The starting design was a 113-residue nanobody against an SCP2 domain-containing protein from Sulfobacillus. All structures and binding effects described here come from a model's predictions, and none was measured in an experiment.

Target: MAVFESAQALEDVLGNFFERLRSVEQAYLIHQIGGTLEFVFRNPATRIRWIPESPNAPLPFRVAYGSPTDSVLLTFEQDGDTAHRFWLGRVNLQQALARQQVVAHGPLSRAMKLIPHLDTIYPLYREYLQEIGRSDLLEVGR

Starting nanobody: QVQLQESGGGLVQPGGSLRLSCAASGTDLGIYLNGWYRQAPGKERELVASISSEGRTRYAESVEGRFTISRDNVKNTLYLQMNSLKPEDTAMYYCRDEGYRSWGQGTQVTVSS

Predicted structure:
């Protein structure tokens, strides 16, 4: 059974989490990517993007949903279940790429610069799930 | 510091309407995703409606067509218009700004004859 039963369920959990990530210090590292980062989900099917804002904006990126109207620089394609496990800190990205559990398109080396900062992010996802009443998701996908 | 103050709850009969308000201070609503959650006795808190920084709204299936979320950025206030209320809508309702990880104290909505 899929962790997220619908595109709306995935967007409500992961999309809202991405909105929270806009306020953490590490969010400014998105400017090192140099363009829009897209997460393409399967099972359920949907798309979420991190779109860099100008340096003068109050936050470094915004979150957008659905099919893109602008160019996308870097795409990660994965199942909803894999994405959930990733943000729980249970997926090694390099292994997932090698095993094609995550498929990347575009300049992947830019995104790899964010990896050393991920271990400060994983606890935030777990705390977030508890705060929104989805503690049931902490045990899924072990 | 960020404070969120919910108001507008109360006791209503089935089929009635209420309008919830959430006044924010210490932050500007609309920079982050804003949402209304509810928690009924013995259940986990659930998302009822959300509105993105770009104004895109989403609703729980159980309330779609009956509830409308809106935000007034000038008044720095989030609203939930609740129509055609059912006993199943009885819960404590909370507003949330996802950027600041804050909850208000909530406002009680009770739908009963």
């Amino acid at each position: 059974m899929a962790v997220f039963e619908s595109a709306q369920a995935l967007e409500d959990v992961l999309g809202n989490f991405f909105e929270r990530l806009r306020s953490v210090e590490q969010a400014y590292l998105i400017h090192q990517i140099g363009g829009t980062l897209e997460f393409v989900f399967r099972n359920p099917a949907t798309r979420i993007r991190w779109i860099p804002e100008s340096p003068n904006a109050p936050l470094p990126f915004r979150v957008a949903y659905g099919s893109p109207t602008d160019s996308v620089l870097l795409t990660f394609e994965q199942d909803g279940d894999t994405a959930h496990r990733f943000w729980l800190g249970r997926v090694n990205l390099q292994q997932a790429l090698a095993r094609q559990q995550v498929v990347a398109h575009g300049p992947l080396s830019r995104a790899m610069k964010l990896i050393p900062h991920l271990d400060t992010i994983y606890p935030l996802y777990r705390e977030y799930l508890q705060e929104i009443g989805r503690s049931d998701l902490l045990e899924v996908g072990r | 510091q960020v404070q969120l103050q919910e108001s507008g709850g109360g006791l209503v009969q089935p089929g009635g309407s209420l309008r919830l308000s959430c006044a924010a201070s210490g932050t500007d609503l609309g920079i982050y995703l804003n949402g209304w959650y509810r928690q009924a006795p013995g259940k986990e808190r659930e998302l009822v409606a959300s509105i993105s920084s770009e104004g895109r709204t989403r609703y729980a299936e159980s309330v779609e067509g009956r509830f409308t979320i809106s935000r007034d950025n000038v008044k720095n206030t989030l609203y939930l218009q609740m129509n055609s209320l059912k006993p199943e809508d009885t819960a404590m309702y909370y507003c949330r700004d996802e950027g600041y990880r804050s909850w208000g104290q909530g406002t009680q909505v009770t739908v009963s004859s």

Residues are numbered sequentially along each chain, without an antibody numbering scheme.

The nanobody sat mainly against helices. In CDR1, I31 and Y32 rested on target L59, and L33 lay against target N16 and E19. In CDR2, E54 and R58 formed salt bridges with target R62 and E11, respectively. In CDR3, E98 paired with target R20, R96 with E131, and R101 with E127 and E131. Framework residues Y37, E44 and L47 also met the target.

## Mutant 1: R56->D

Binder R56, in CDR2, only grazed target Y65. With aspartate there, predicted binding was weaker, and the starting design remained the running best. The model could not place the mutant reliably. Reversing the charge may have been unfavorable near acidic target residues such as E11.

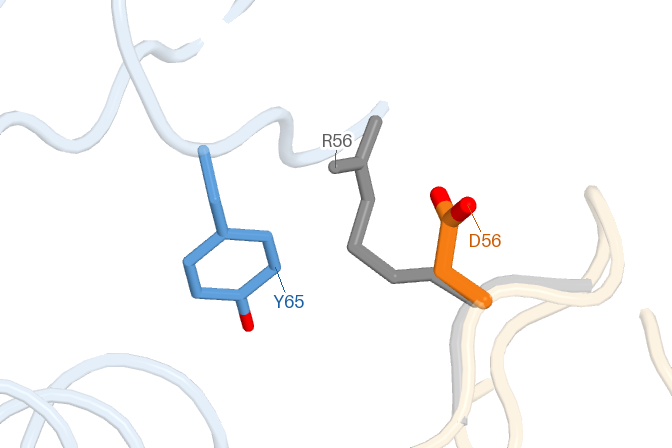
R56->D overlaid on the earlier pose near target Y65, with the old side chain gray, the new one orange and target residues blue. These views use one predicted model apiece and draw its polar contacts as dashes; the text follows the consensus of the predictions, so the two can differ.

## Mutant 2: Y32->F

This CDR1 replacement took the hydroxyl off a ring that lay against target S23 and L59. The predicted effect was negative. No dependable pose emerged, and the old contacts do not explain the loss, though the hydroxyl may suit this partly polar patch.

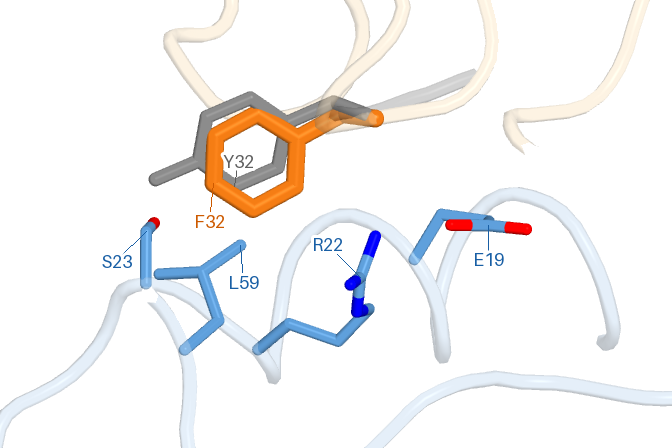
Y32->F overlaid on the earlier pose, with target E19, R22, S23 and L59.

## Mutant 3: S52->N

Binder S52, in CDR2, was only just in contact with target E19. Asparagine raised predicted affinity, and this mutant became the running best. N52 hydrogen-bonded to E19, probably because the longer amide could reach the carboxylate. Elsewhere, binder E44 gained a hydrogen bond to target S135, L47 a contact with I132, and R56 a salt bridge with E11.

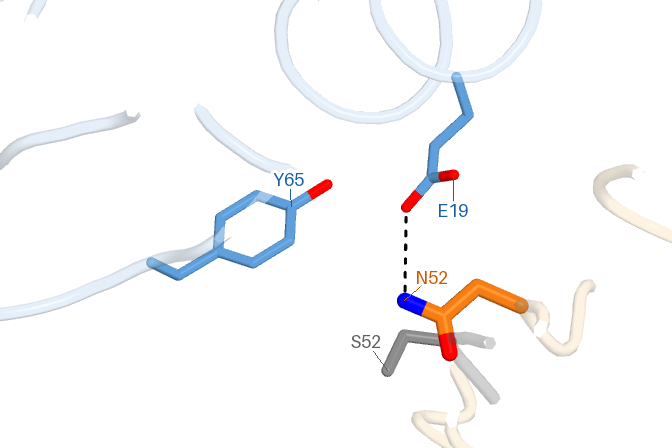
S52->N with target E19 and Y65.

## Mutant 4: G99->K

In CDR3, binder G99 brushed target S23. Predicted binding was much stronger with lysine, which joined N52 in the running best.

K99 itself still only brushed S23, so its contacts do not explain the gain. Replacing glycine may have stiffened the loop. Binder N52 now nestled against target E19, while binder E54 switched its salt bridge from target R62 to R22 and came near the like-charged E19. Binder I31 lost a backbone hydrogen bond to R22.

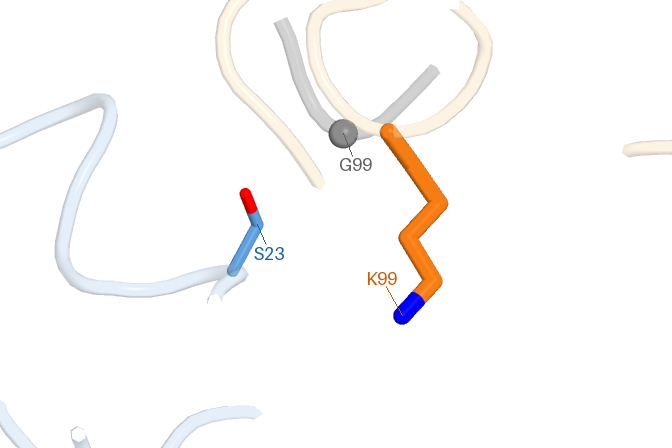
G99->K with target S23.

## Mutant 5: I31->L

Binder I31, in CDR1, rested on target L59. Its isomer leucine made the nanobody far less likely to bind, by the model. L31 touched target P58 instead, binder Y32 lost target S23, and binder E54 lost its salt bridge with R22. Moving the side-chain branch seems to have changed how CDR1 was seated.

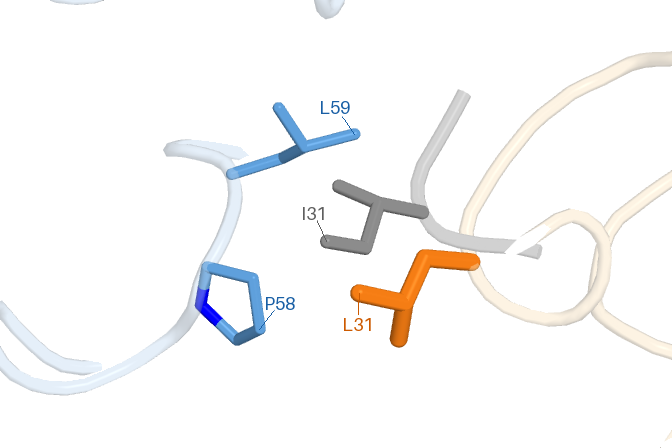
I31->L with target P58 and L59.

## Mutant 6: R96->N

Binder R96, in CDR3, formed a salt bridge with target E131 while lying near the like-charged R20. Predicted affinity was much lower with asparagine. The mutant's placement was uncertain, but the salt bridge was plausibly worth more than any relief from repulsion.

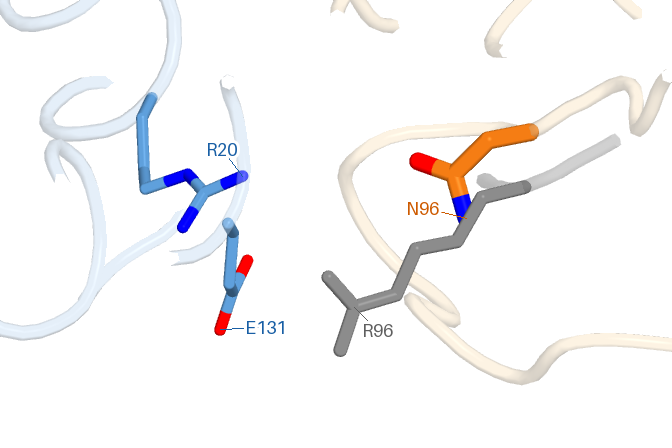
R96->N with target R20 and E131.

## Mutant 7: I31->W

Tryptophan replaced the binder isoleucine that lay on target L59. Predicted binding was weaker, though the drop was smaller than with leucine. W31 likewise moved to target P58, and the binder again lost the contacts from Y32 to S23 and from E54 to R22, with E54 returning to target R62. Isoleucine's shape therefore seemed to matter more than bulk or hydrophobicity alone.

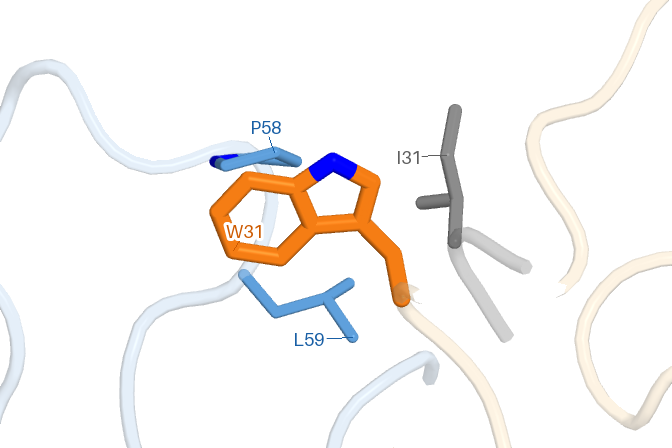
I31->W with target P58 and L59.

## Mutant 8: R101->N

Binder R101, in CDR3, formed salt bridges with target E127 and E131, close to the positive R20. Asparagine had a large negative predicted effect. N101 kept no lasting contact with the target, probably because it was short and uncharged. Binder Y37 gained a hydrogen bond to target R20, but Y32 lost S23 and E54 lost R22.

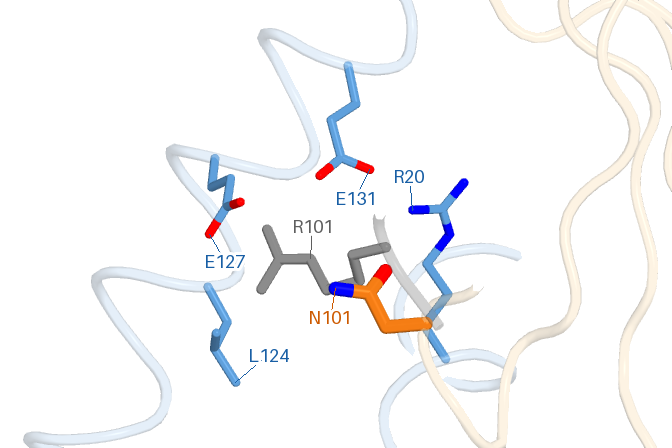
R101->N with target R20, L124, E127 and E131.

## Mutant 9: R96->V

Here valine replaced the binder arginine that paired with target E131 beside R20. By the model, this mutant was much less likely to bind. Its pose was unresolved. A small hydrophobic side chain cannot balance the charge on E131, which fits the result with asparagine.

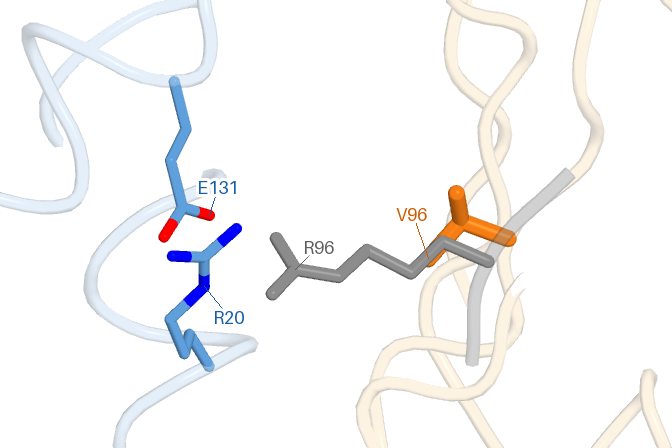
R96->V with target R20 and E131.

## Mutant 10: S50->H

In the running best, binder S50 in CDR2 hydrogen-bonded to target N16. Histidine made predicted binding much weaker. H50 still bonded to N16 and also pressed against it, but binder I31 lost target L59, and E54 went from target R22 back to R62. The ring may have needed enough room to shift the neighboring loops.

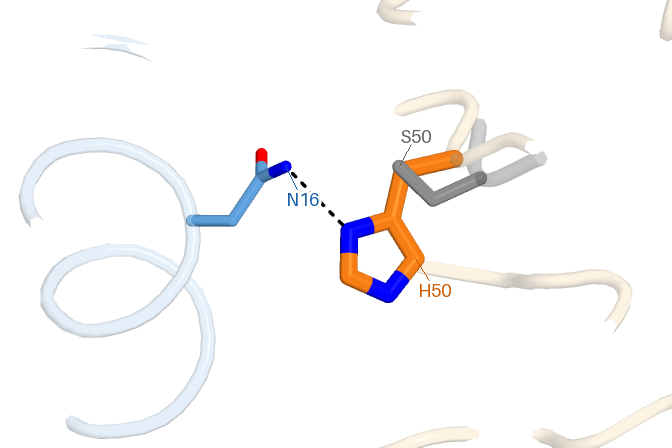
S50->H with target N16.

## Mutant 11: E54->Y

Binder E54, in CDR2, formed a salt bridge with target R22 and sat near the acidic E19. The predicted effect of tyrosine was strongly negative. The model found no reliable arrangement for the complex. Losing the charge that paired with a target arginine is a likely cause, and the ring's bulk may have contributed.

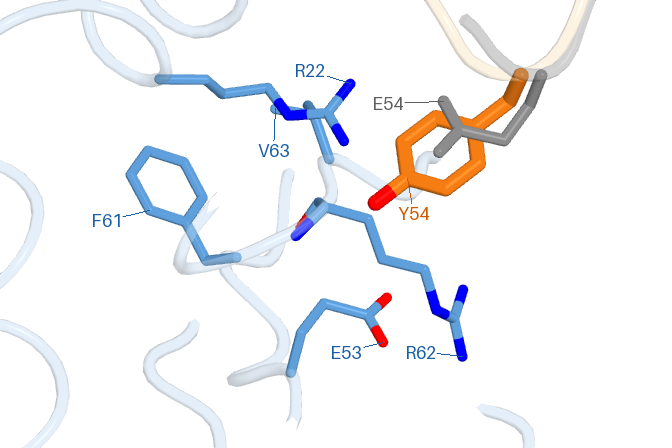
E54->Y overlaid on the earlier pose, with target R22, E53, F61, R62 and V63.

## Mutant 12: S50->V

Valine replaced the binder serine that hydrogen-bonded to target N16. Predicted affinity fell sharply, and the mutant could not be placed with confidence. Valine cannot make that bond, but histidine had kept it and also fared badly, so the position probably needs to be small as well as polar.

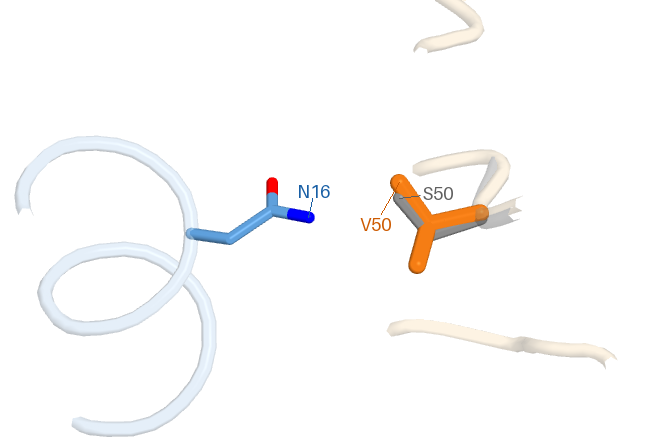
S50->V overlaid on the earlier pose, with target N16.

## Mutant 13: E98->D

This CDR3 replacement shortened the side chain that formed a salt bridge with target R20. Predicted binding was stronger, and D98 entered the running best alongside N52 and K99.

D98 hydrogen-bonded to target S23 instead. Binder Y37 gained a hydrogen bond to R20, and both Y37 and W103 settled against target E131. Binder R101 moved away from R20 and lost its salt bridge with E131, while R58 lost the one with target E11. The shorter acid may have let the framework sit closer, outweighing those losses.

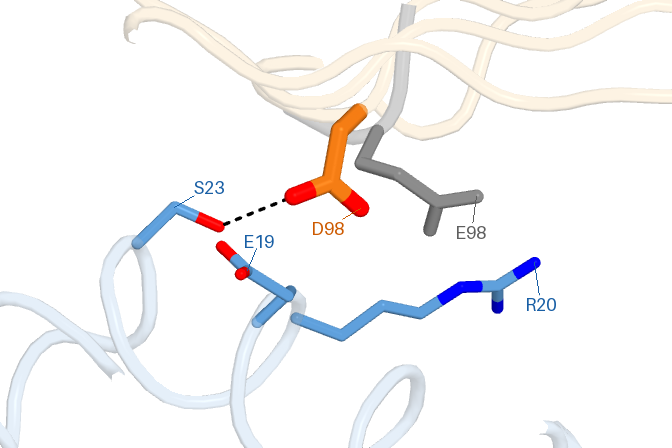
E98->D with target E19, R20 and S23.

## Mutant 14: R58->N

Binder R58, in CDR2, by now lay along target E11, D12, N16 and Y65, with a salt bridge to D12 and a hydrogen bond to Y65. Predicted affinity was lower with asparagine. N58 hydrogen-bonded to D12 and N16 but reached neither E11 nor Y65. Among other shifts, binder R56 paired with E11 and Y37 lost target E131. Neutral hydrogen bonds apparently could not make up for arginine's charge and length.

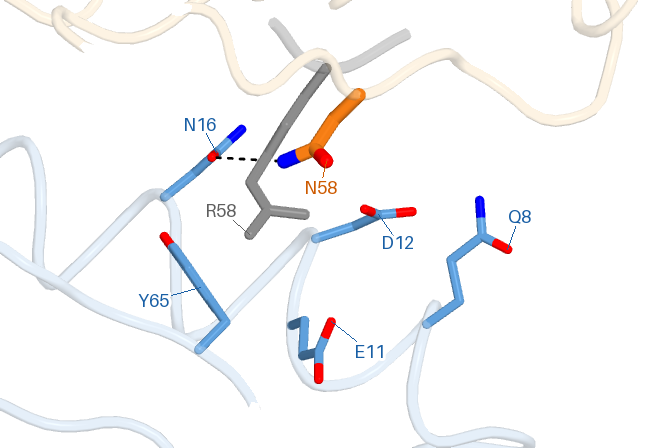
R58->N with target Q8, E11, D12, N16 and Y65.

## Mutant 15: R96->Q

Binder R96, still paired with target E131 near R20, was changed to glutamine. Predicted binding was far weaker, and the pose was again uncertain. A longer neutral side chain did not rescue the position, which points to a need for positive charge or arginine's full reach.

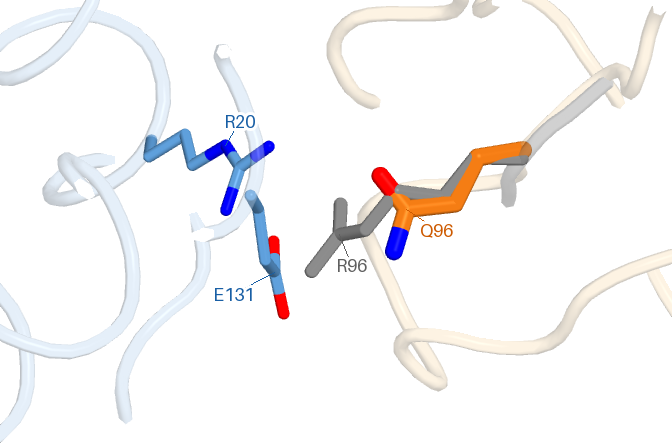
R96->Q overlaid on the earlier pose, with target R20 and E131.

## Mutant 16: R101->Q

At this stage binder R101 formed a salt bridge only with target E127. Glutamine left the nanobody much less likely to bind, by the model. Like asparagine, it made no persistent contact, suggesting that the ion pair with E127 was important even without the one to E131.

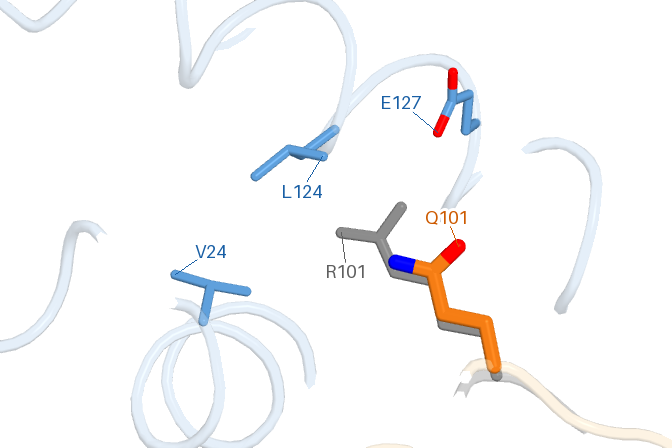
R101->Q with target V24, L124 and E127.

## The final design and the target's preferences

The best design overall was mutant 13, carrying S52->N, G99->K and E98->D. Its predicted binding was much stronger than that of the starting design, and its interface was modelled with confidence.

Final nanobody: QVQLQESGGGLVQPGGSLRLSCAASGTDLGIYLNGWYRQAPGKERELVASINSEGRTRYAESVEGRFTISRDNVKNTLYLQMNSLKPEDTAMYYCRDDKYRSWGQGTQVTVSS

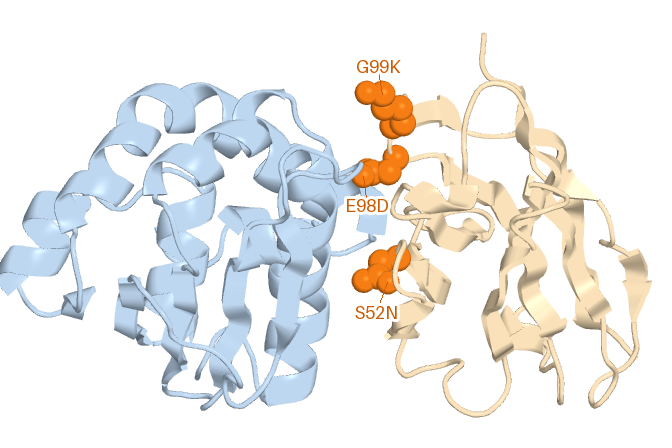
The final complex, with the target pale blue, the binder pale orange and the side chains that differ from the start as orange spheres.

The predictions favor long, positive side chains facing the target's acidic residues: binder R96 for E131, R101 for E127 and R58 for D12. They also favor R56 over aspartate, and an acid at binder position 54 opposite target R22.

Along the target helix bearing N16, E19 and S23, they favor compact polar partners, namely binder S50, N52 and D98, respectively. Lysine is preferred to glycine at position 99, for reasons the contacts leave open. Target L59 is best met by binder I31 and Y32, while framework residues Y37, E44, R45, L47 and W103 cover the target from E131 to S135.

The changes to avoid, by the model, are neutralizing the salt-bridging residues, enlarging position 50, reshaping I31 and removing the hydroxyl from Y32.